Designing an antibody against the EG45 domain of Expansin-A21

A lone tryptophan sits in a loop of the expansin-like EG45 domain of Arabidopsis thaliana Expansin-A21, just past a pair of prolines. That loop, with neighbouring loops and helices, forms the site addressed here by an antibody Fv. All structures and binding effects below are computed predictions, and none is an experimental finding.

Target sequence: EGACGYGDLNKHGYGLATAALSTALFNSGASCGACYEIMCSPNPQGCLSGSIKITATDLCPPGSAWCYLPNKHFDLSLPMFIKIAQVKAKMVPVRYRRVPCAKTGG

Starting antibody: VH: EVQLVQSGAEVKKPGSSVKVSCKASGGTSDDYEYSWVRQAPGQGLEWMGGINSIFGTTNYAQKFQGRVTITADESTSTAYMELSSLRSEDTAVYYCARIDFYPFQPGRVKISWGQGTLVTVSS VL: NFMLTQPHSVSESPGKTVTISCTRSSGRIRFDYAYWYQQRPGSAPTTVIYRNKNLSSGVPDRFSGSIDSSSNSASLTISGLKTEDEADYYCQSADEDTVIYVFGGGTKLTVL

Predicted starting complex, target first:
């Protein structure tokens, strides 16, 4: 369940390739359903090469330190995080861009 | 599971200050926020302010801005709320609450409440 | 700032279903989350619903939360009403930009 109202993410075709966005990125709901390509910034310890594509489906809860304004933060599931970073890093700097959403079967 | 234990009841005179403590145990998250909520006799819940664990950022309800100070001591897992220039209408039960956030479990939170601390302001 | 409006009281018979509304005056309640708390007489509040629809640990699944974006409201629904459900219920929401929280005025549920 998320702030965008998408319910069961697997049932609606999103699977684990989703993210919760900080307030600065959520844009009062305008970002719901938007797709992003995310990669760990060059040369920090703990980065893996490559990128992921995610769909914004939720707002990072108010009160979380990383989700306060003005922070731009993507909150990822563990399976998505480990595609771009080592789990021991816990949090990594990223570069991101809006991209066309991939077609889904759901 | 986070358990919150607050300091005991206090009786204060108008114009003085009170500082209530809230000690946490059992938490596993590094990202959390304490909130202080009060309830005057026969009244509803009123949010006063909060403090986050990572940056120590405080936010206060406008009504209490200038009279309330919220702090936290990570070494003792204790949050504090100090309310100054007390008036009789500040008589209330003061609760601490804590919301814990989990970075690899997007949207998951856990919310814990303290038992409450009665503060009576009377001459 | 915004206000959250709840009915002052609701009542219903054991075994029936009751719904408590919480209407937000401005902004979008879905996007700032709604929370629901139960408070029995003489006790601290406990959390029933977090983030619109999620049940807090230990809360029976006869409790549910919902959002109606068209009326900008949240609802707490209790089915199979039991006498121990008699309590005050508060909704809460936040302004995500300022991280300021607001409680509704509370609803006294009486189980007759």
């Amino acid at each position: 369940e998320g702030a965008c109202g998408y319910g069961d993410l697997n049932k609606h075709g999103y699977g684990l390739a989703t993210a919760a966005l900080s307030t600065a990125l959520f844009n009062s709901g305008a970002s719901c359903g938007a797709c992003y390509e995310i990669m760990c910034s060059p040369n920090p310890q703990g980065c893996l090469s490559g990128s992921i594509k995610i769909t914004a489906t939720d707002l990072c809860p108010p009160g979380s330190a990383w989700c306060y304004l003005p922070n731009k933060h993507f909150d990822l599931s563990l399976p998505m995080f480990i595609k771009i970073a080592q789990v021991k890093a816990k949090m990594v700097p990223v570069r991101y861009r809006r991209v066309p959403c991939a077609k889904t079967g759901g | 599971e986070v358990q919150l234990v607050q300091s005991g009841a206090e009786v204060k005179k108008p114009g003085s200050s009170v500082k209530v403590s809230c000690k946490a145990s059992g938490g596993t998250s590094d990202d959390y926020e304490y909130s202080w909520v009060r309830q005057a006799p026969g009244q509803g819940l009123e949010w006063m302010g909060g403090i986050n664990s990572i940056f120590g950022t405080t936010n206060y309800a406008q009504k209490f801005q200038g009279r309330v100070t919220i702090t936290a001591d990570e070494s003792t897992s204790t949050a504090y709320m100090e309310l100054s220039s007390l008036r009789s209408e500040d008589t209330a039960v003061y609760y601490c609450a804590r919301i814990d956030f989990y970075p690899f479990q997007p949207g998951r939170v856990k919310i814990s409440w303290g038992q409450g601390t009665l503060v009576t302001v009377s001459s | 700032n915004f206000m959250l409006t709840q009915p002052h009281s609701v009542s219903e018979s054991p075994g029936k279903t009751v719904t408590i509304s919480c209407t937000r005056s401005s902004g979008r309640i879905r996007f700032d989350y709604a929370y629901w708390y139960q408070q029995r007489p003489g006790s601290a509040p406990t959390t029933v619903i977090y983030r619109n629809k999620n049940l807090s640990s230990g809360v029976p699944d006869r409790f549910s939360g919902s959002i109606d974006s068209s009326s900008n409201s949240a609802s707490l629904t209790i089915s199979g009403l039991k006498t121990e459900d008699e309590a005050d219920y508060y909704c809460q929401s936040a302004d995500e930009d300022t991280v300021i929280y607001v409680f509704g005025g509370g609803t006294k549920l009486t189980v007759l």

Antibody residues carry H: for the heavy chain or L: for the light chain, and residues without a prefix belong to the target. Numbering runs sequentially along each chain. Every round makes substitutions in the best design so far and is judged against it.

Does H:Tyr102 to His, in CDR-H3, compromise binding in round 1? Yes, binding is predicted to weaken. The tyrosine only grazes Asp75, and with histidine the antibody cannot be placed reliably on the target. So slight a contact does not explain the loss. The starting design stays.

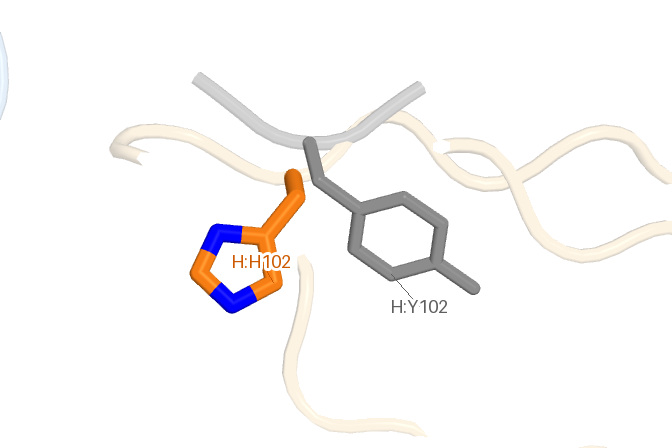
H:Tyr102 to His, with the old side chain gray and the new one orange; target residues are blue in close-ups, but none is near enough to appear here. Each close-up shows one of several predicted models, with close polar atoms joined by dashes; the description keeps to bonds found in a majority of the models.

What do H:Lys110 to Ser and L:Asp97 to Ile do to binding in round 2? They weaken it in the model, and neither is kept. The CDR-H3 lysine has no lasting target contact, while the CDR-L3 aspartate rests against Leu69. The variant has no dependable bound structure, and the loss cannot be assigned to either substitution.

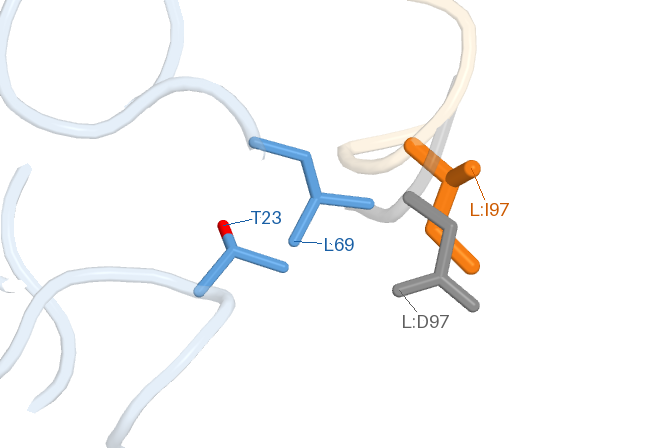
L:Asp97 to Ile, with target residues Thr23 and Leu69.

Should L:Arg28 to Ser, in CDR-L1, be avoided in round 3? Yes, predicted binding drops, so the arginine stays. It merely brushes the target's Ser28, and the variant's position on the target is uncertain, so the contacts offer no clear reason.

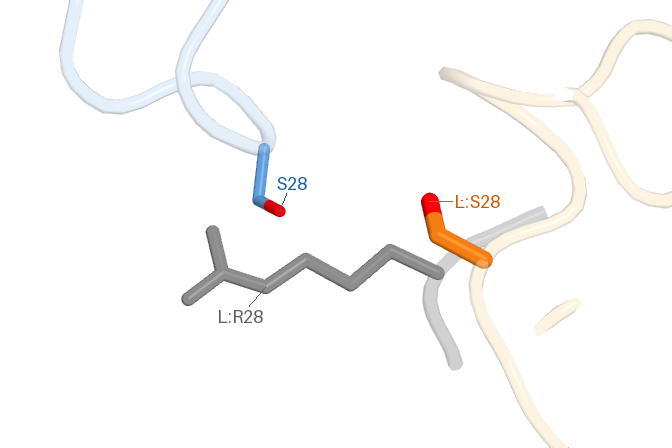
L:Arg28 to Ser, beside the target's Ser28.

Do H:Asn59 to Met and L:Arg30 to Ser compromise binding in round 4? Yes, the pair is predicted to bind less well and is dropped. The CDR-H2 asparagine hardly reaches Tyr68, whereas the CDR-L1 arginine lies against Ala3 and Gly5. Serine may be too short to cover that stretch, but the variant gives no trustworthy structure, and the methionine could also matter.

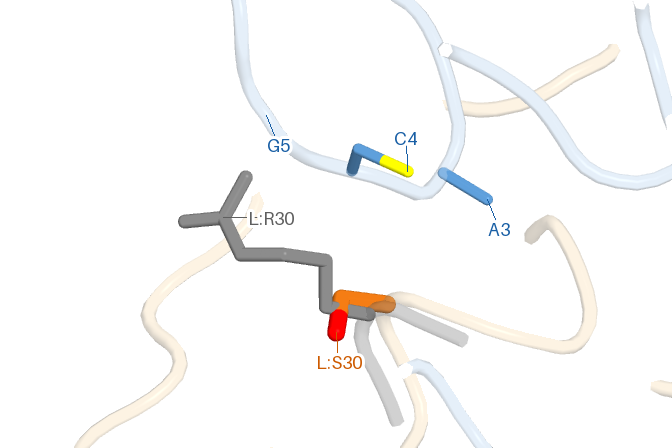
L:Arg30 to Ser, with the target's Ala3, Cys4 and Gly5.

What do H:Phe55 to Gly and H:Asn59 to Tyr, both in CDR-H2, do in round 5? They weaken computed binding and are set aside. The phenylalanine covers Ala65 and Trp66, and the asparagine skims Tyr68. Glycine removes the ring and loosens the backbone, a plausible cost, though the new complex is too uncertain to show this or to reveal the tyrosine's part.

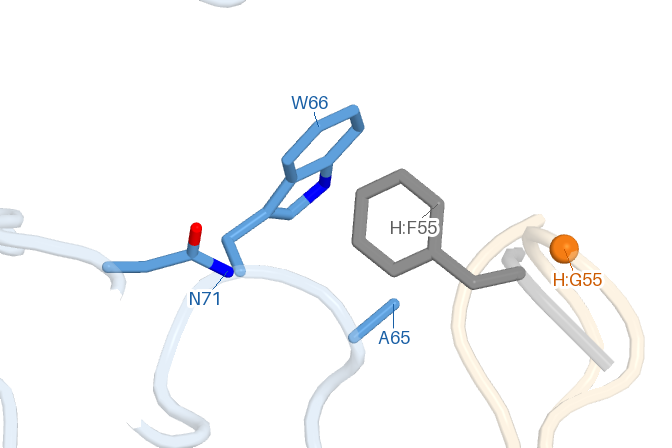
H:Phe55 to Gly, with the target's Ala65, Trp66 and Asn71.

Should H:Phe104 to Tyr, in CDR-H3, be avoided in round 6? Not necessarily; it is predicted to be about neutral. The phenylalanine nestles against Leu78, Phe81, Val87 and Lys90, a largely hydrophobic, helical patch. Tyrosine keeps most of that packing, hydrogen-bonds to the backbones of Val87 and Lys90, and makes a backbone-to-backbone bond with Leu78. Elsewhere, H:Asp30 gains a salt bridge to Lys90, while L:Arg30 leaves Ala3 and Gly5. Gains and losses appear to cancel, and the starting design is retained.

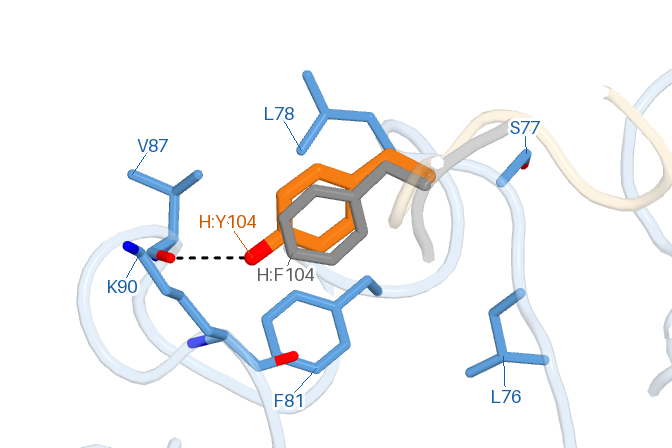
H:Phe104 to Tyr, among the target's Leu78, Phe81, Val87 and Lys90.

Do L:Arg30 to Tyr and L:Asn54 to Lys compromise binding in round 7? Yes, modelled binding falls, and both are discarded. The arginine that lies on Ala3 and Gly5 becomes a rigid ring, and a CDR-L2 residue at the fringe of Glu1 becomes positive. No reliable complex emerges. Together with round 4, this hints that arginine suits L:30, although neither round tests it alone.

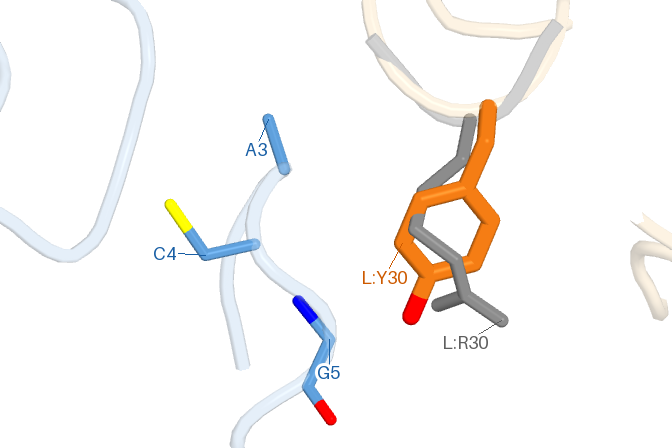
L:Arg30 to Tyr, with the target's Ala3, Cys4 and Gly5.

What do L:Phe31 to Tyr and L:Glu96 to Leu do in round 8? They greatly strengthen predicted binding, and both are carried forward. In CDR-L1, tyrosine covers Ala3, Phe26, Ser28 and Gly29 just as phenylalanine does. In CDR-L3, glutamate touches Thr23 and Leu59 and bonds to Thr23 through its backbone, whereas leucine settles on Pro61 and Pro62. Nearby, H:Asn52 gains a hydrogen bond to the Gly63 backbone, and H:Glu33 loses its bond to Tyr68. A nonpolar side chain on the proline rings is the likelier source of the gain, but the substitutions are not tested separately.

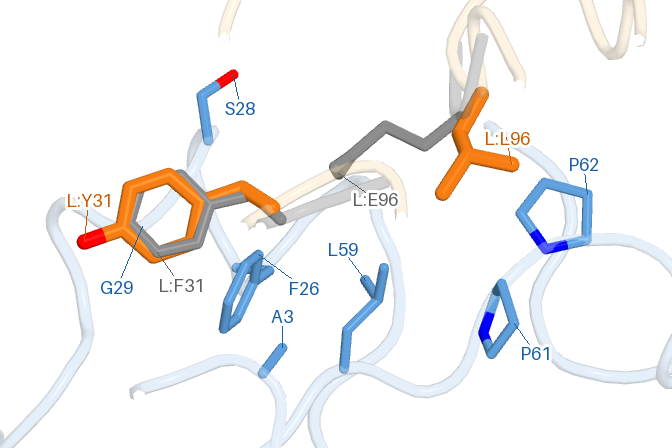
L:Phe31 to Tyr and L:Glu96 to Leu, with the target's Ala3, Phe26, Leu59, Pro61 and Pro62.

Should the pairing of H:Phe55 to Met and H:Gly107 to His be avoided in round 9? Yes, binding is expected to drop, so the round 8 design stands. Methionine preserves the contacts with Ala65 and Trp66, and the CDR-H3 histidine presses on and hydrogen-bonds to Asp58, which glycine scarcely reaches. However, H:Phe104 loses Val87 and the backbone bond to Leu78 that it has in the round 8 design, and H:Pro106 loses Leu76. Replacing the flexible glycine may distort CDR-H3.

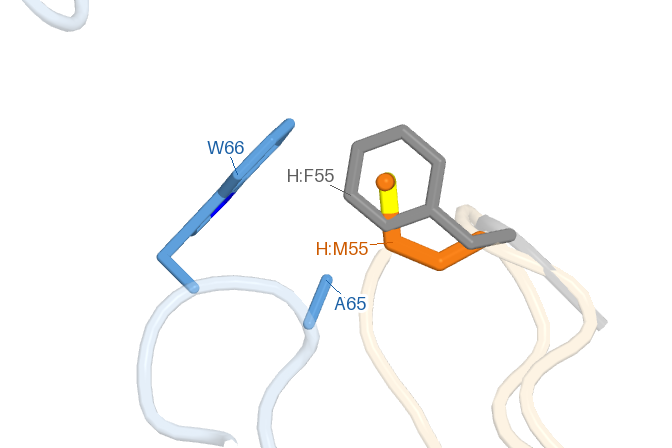
H:Phe55 to Met, with the target's Ala65 and Trp66.

Do H:Ile54 to Trp, H:Phe104 to Asp, L:Arg51 to Tyr and L:Leu96 to Met compromise binding in round 10? Yes, severely in the prediction, and none is kept. Beforehand, H:Ile54 lies on Ala65 and Trp66, H:Phe104 on the helical patch, L:Arg51 on Pro61, and L:Leu96 on both prolines. Afterwards the antibody's placement is doubtful. A charged aspartate facing hydrophobic residues is a natural suspect, but any of the four could contribute.

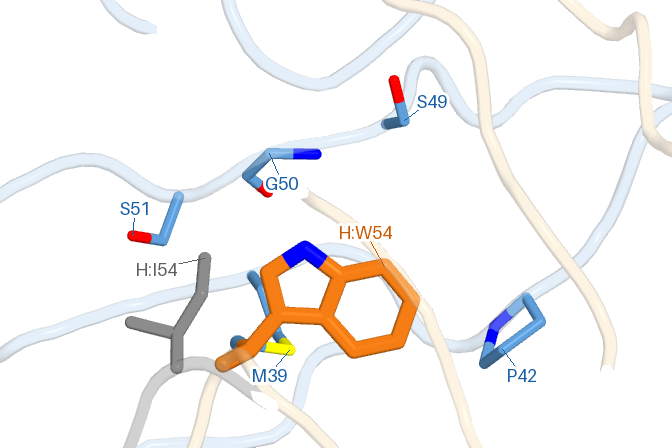
H:Ile54 to Trp, with the old binder laid onto the new pose and the target's Met39, Pro42, Ser49, Gly50 and Ser51 drawn.

What do H:Glu33 to Arg and L:Leu96 to Glu do in round 11? They sharply weaken modelled binding and are rejected. The first reverses the charge of a CDR-H1 residue lying on Gly63, and the second puts an acid in place of the leucine on Pro61 and Pro62. The result fits a preference for an uncharged L:96, but with no credible new structure, the arginine could equally be responsible.

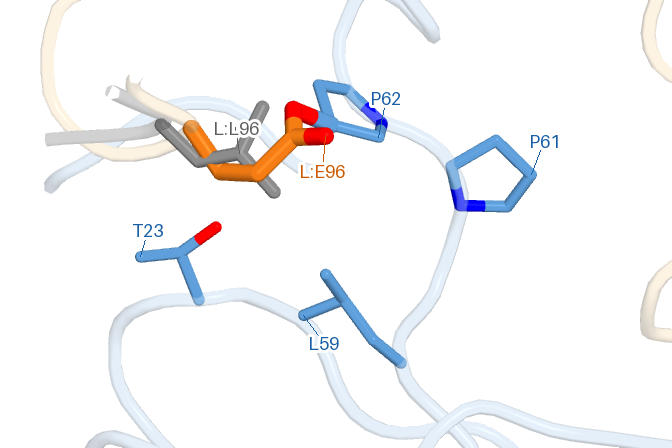
L:Leu96 to Glu, with the target's Thr23, Leu59, Pro61 and Pro62.

Should L:Tyr31 to Ile be avoided in round 12? Not necessarily; computed binding holds about steady, though the substitution is not adopted. Isoleucine keeps Ala3, Phe26 and Ser28 but lets go of Gly29. Among other shifts, L:Arg30 gains a salt bridge to Glu1 and H:Phe104 loses its backbone bond to Leu78. Hydrophobic bulk seems sufficient at L:31, even without a ring.

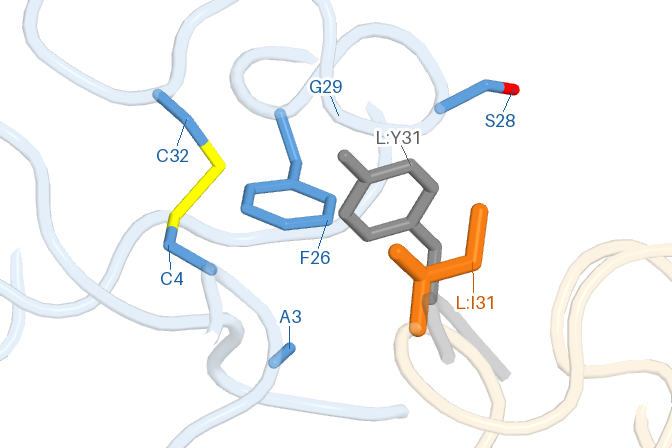
L:Tyr31 to Ile, with the target's Ala3, Phe26, Ser28 and Gly29.

Do H:Tyr32 to Leu, H:Glu33 to Thr, H:Gln105 to Phe and H:Pro106 to Leu compromise binding in round 13? Yes, predicted binding declines, and all are dropped. H:32 and H:105 give up faint contacts with Gly63 and Leu76 respectively, while threonine still meets Gly63. Leucine at H:106 keeps Leu76 and Ser77 but loses Asp75. H:Ile54 also leaves Trp66, and H:Phe104 loses Val87 and its bond to Leu78. The rigid proline may help hold CDR-H3 in shape, though it is not isolated here.

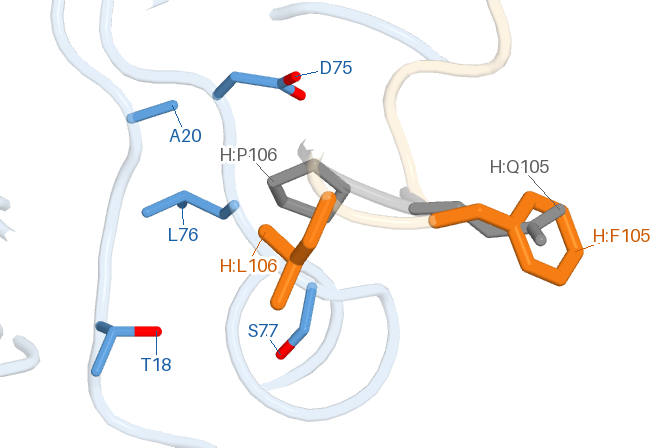
H:Pro106 to Leu and H:Gln105 to Phe, with the target's Asp75, Leu76 and Ser77.

What does H:Phe104 to Tyr do in round 14, now in the round 8 design? It weakens predicted binding, so phenylalanine stays. Tyrosine holds Leu78, Phe81 and Val87, adds Ser77 and bonds to the Val87 backbone. It loses Lys90 and the backbone bond to Leu78, and L:Asp97 slips off Leu69. That same backbone bond is a gain in round 6, which may explain why the substitution is neutral there and costly here.

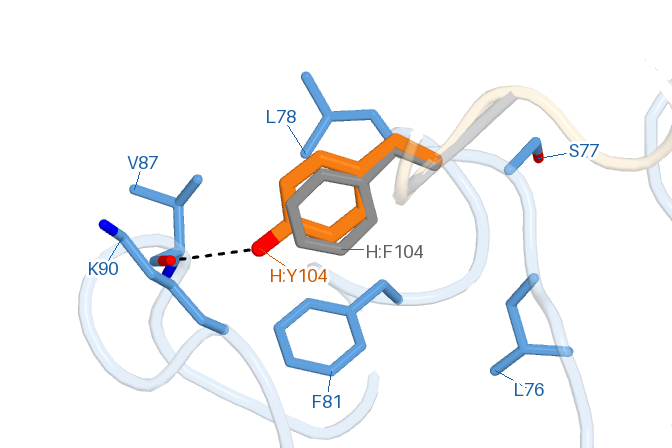
H:Phe104 to Tyr, with the target's Ser77, Leu78, Phe81, Val87 and Lys90.

Should H:Thr57 to Met with H:Phe104 to Asn be avoided in round 15? Yes, binding drops in the model, and neither is retained. Methionine in CDR-H2 touches Tyr68 as threonine does. The asparagine keeps Leu78 and Phe81 and adds hydrogen bonds with Asp75 and Leu76, but no longer reaches Val87 or Lys90. Extra polar bonds apparently do not make up for a ring spanning the patch.

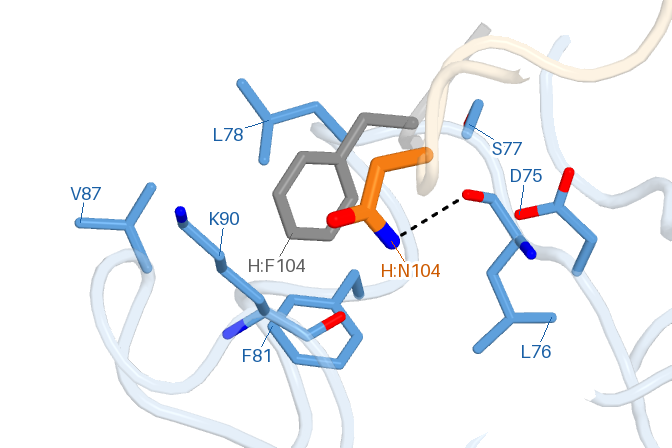
H:Phe104 to Asn, with the target's Asp75, Leu76, Leu78, Phe81, Val87 and Lys90.

Do L:Arg28 to Ile, L:Ile29 to Phe, L:Tyr31 to Phe and L:Leu96 to Tyr compromise binding in round 16? No, they are a predicted improvement, and all four enter the best design so far. L:28 and L:29 have no stable target contact before or after, and L:31 keeps the same partners. Tyrosine at L:96 holds both prolines and extends to Leu59, while L:Arg30 regains Gly5 and L:Asp97 loses its packing on Leu69. The broad ring at L:96 is a plausible cause, though a change in CDR-L1 shape could also help.

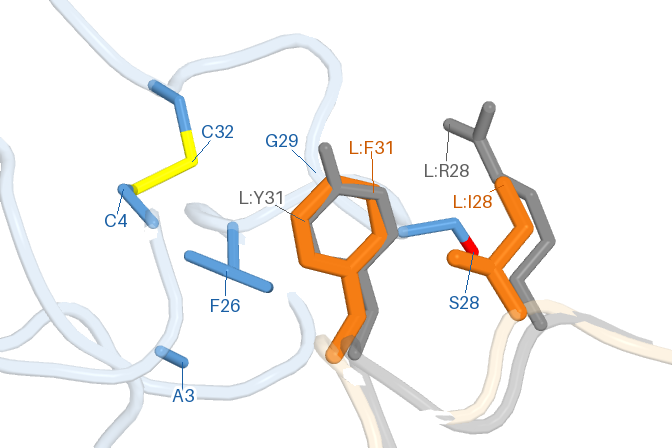
L:Tyr31 to Phe and L:Arg28 to Ile, with the target's Ala3, Phe26, Ser28 and Gly29.

What do H:Phe55 to Trp, H:Phe104 to Trp, H:Pro106 to His and L:Lys53 to Ala do in round 17? Nothing notable; expected binding holds steady, and the round 16 design stays. Both tryptophans keep the old packing, with H:55 adding a bond to the Ala65 backbone, and H:104 adding Ser77 and a bond from its backbone to Asp75. Histidine trades the proline's fit on Asp75, Leu76 and Ser77 for glancing contacts. The CDR-L2 alanine just brushes Glu1, where lysine has no firm hold in this design. The larger rings seem tolerated, though they may be offsetting a loss at H:106.

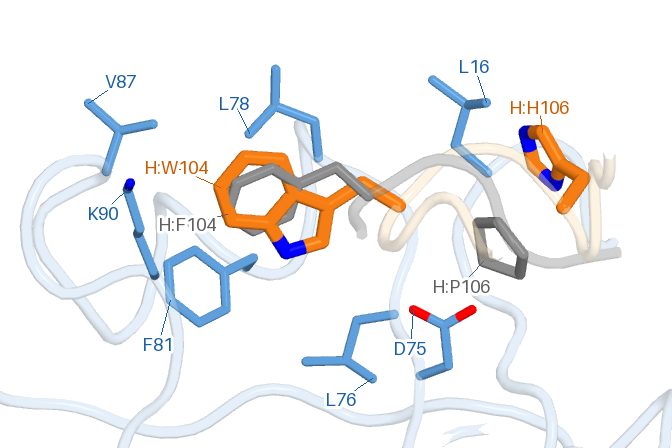
H:Phe104 to Trp and H:Pro106 to His, with the target's Leu16, Asp75, Leu78, Phe81 and Val87.

Should H:Lys110 to Ser with L:Tyr96 to Thr be avoided in round 18? Yes, computed binding falls, and both are discarded. Neither residue at H:110 engages the target steadily. Threonine keeps Leu59 and Pro62 but loses Pro61, and gains elsewhere, including a salt bridge from L:Arg30 to Glu1, do not compensate. Poorer coverage of the prolines may be the cause, but H:Lys110 to Ser also features in the round 2 loss.

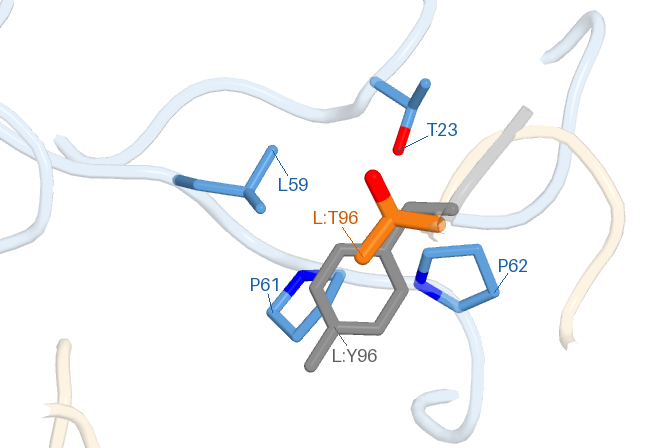
L:Tyr96 to Thr, with the target's Thr23, Leu59, Pro61 and Pro62.

Does L:Asp97 to Ile on its own compromise binding in round 19? No, it is a slight predicted improvement and is kept. Aspartate here only skirts Thr23 and Leu69, whereas isoleucine rests against Leu69, probably a better match for that nonpolar side chain. This casts suspicion on H:Lys110 to Ser in round 2, although the surrounding design differs.

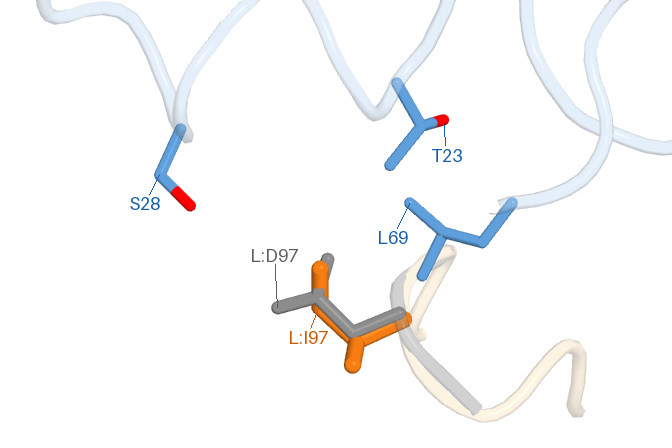
L:Asp97 to Ile, with the target's Thr23, Ser28 and Leu69.

The round 19 design is the best overall, with a confidently modelled interface and far better predicted binding than the start. Its heavy chain is unchanged, and it carries L:Arg28 to Ile, L:Ile29 to Phe, L:Glu96 to Tyr and L:Asp97 to Ile.

Final antibody: VH: EVQLVQSGAEVKKPGSSVKVSCKASGGTSDDYEYSWVRQAPGQGLEWMGGINSIFGTTNYAQKFQGRVTITADESTSTAYMELSSLRSEDTAVYYCARIDFYPFQPGRVKISWGQGTLVTVSS VL: NFMLTQPHSVSESPGKTVTISCTRSSGIFRFDYAYWYQQRPGSAPTTVIYRNKNLSSGVPDRFSGSIDSSSNSASLTISGLKTEDEADYYCQSADYITVIYVFGGGTKLTVL

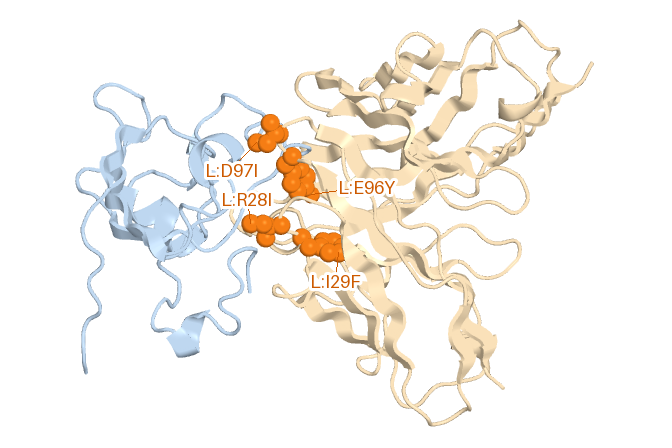
The whole final complex, with the target pale blue, the antibody pale orange and the side chains that differ from the start as orange spheres.

Against this target, the predictions favor sizeable uncharged side chains in place of the CDR-L3 acids: tyrosine or leucine at L:96 over Pro61 and Pro62 and, more modestly, isoleucine at L:97 against Leu69. They favor an aromatic ring at H:104 on Leu78, Phe81 and Val87, most dependably phenylalanine, with H:Pro106 alongside. Hydrophobic residues at H:54 and H:55 cover Ala65 and Trp66, and phenylalanine, tyrosine or isoleucine can serve at L:31 beside Phe26. Hydrogen bonds from H:Asp31 to Ser64 and from L:Tyr33 to Asp58 appear in both the starting and final models, though no round tests them.

The predictions disfavor histidine at H:102, serine at L:28 and, in the round 8 design, tyrosine at H:104. With less certainty, because the substitutions come in groups, they also disfavor small polar or charged residues at H:104, glycine at H:55, arginine at H:33, and replacing L:Arg30, H:Gly107 or H:Lys110. Above all, they favor keeping the target's nonpolar patches covered over trading that coverage for extra hydrogen bonds.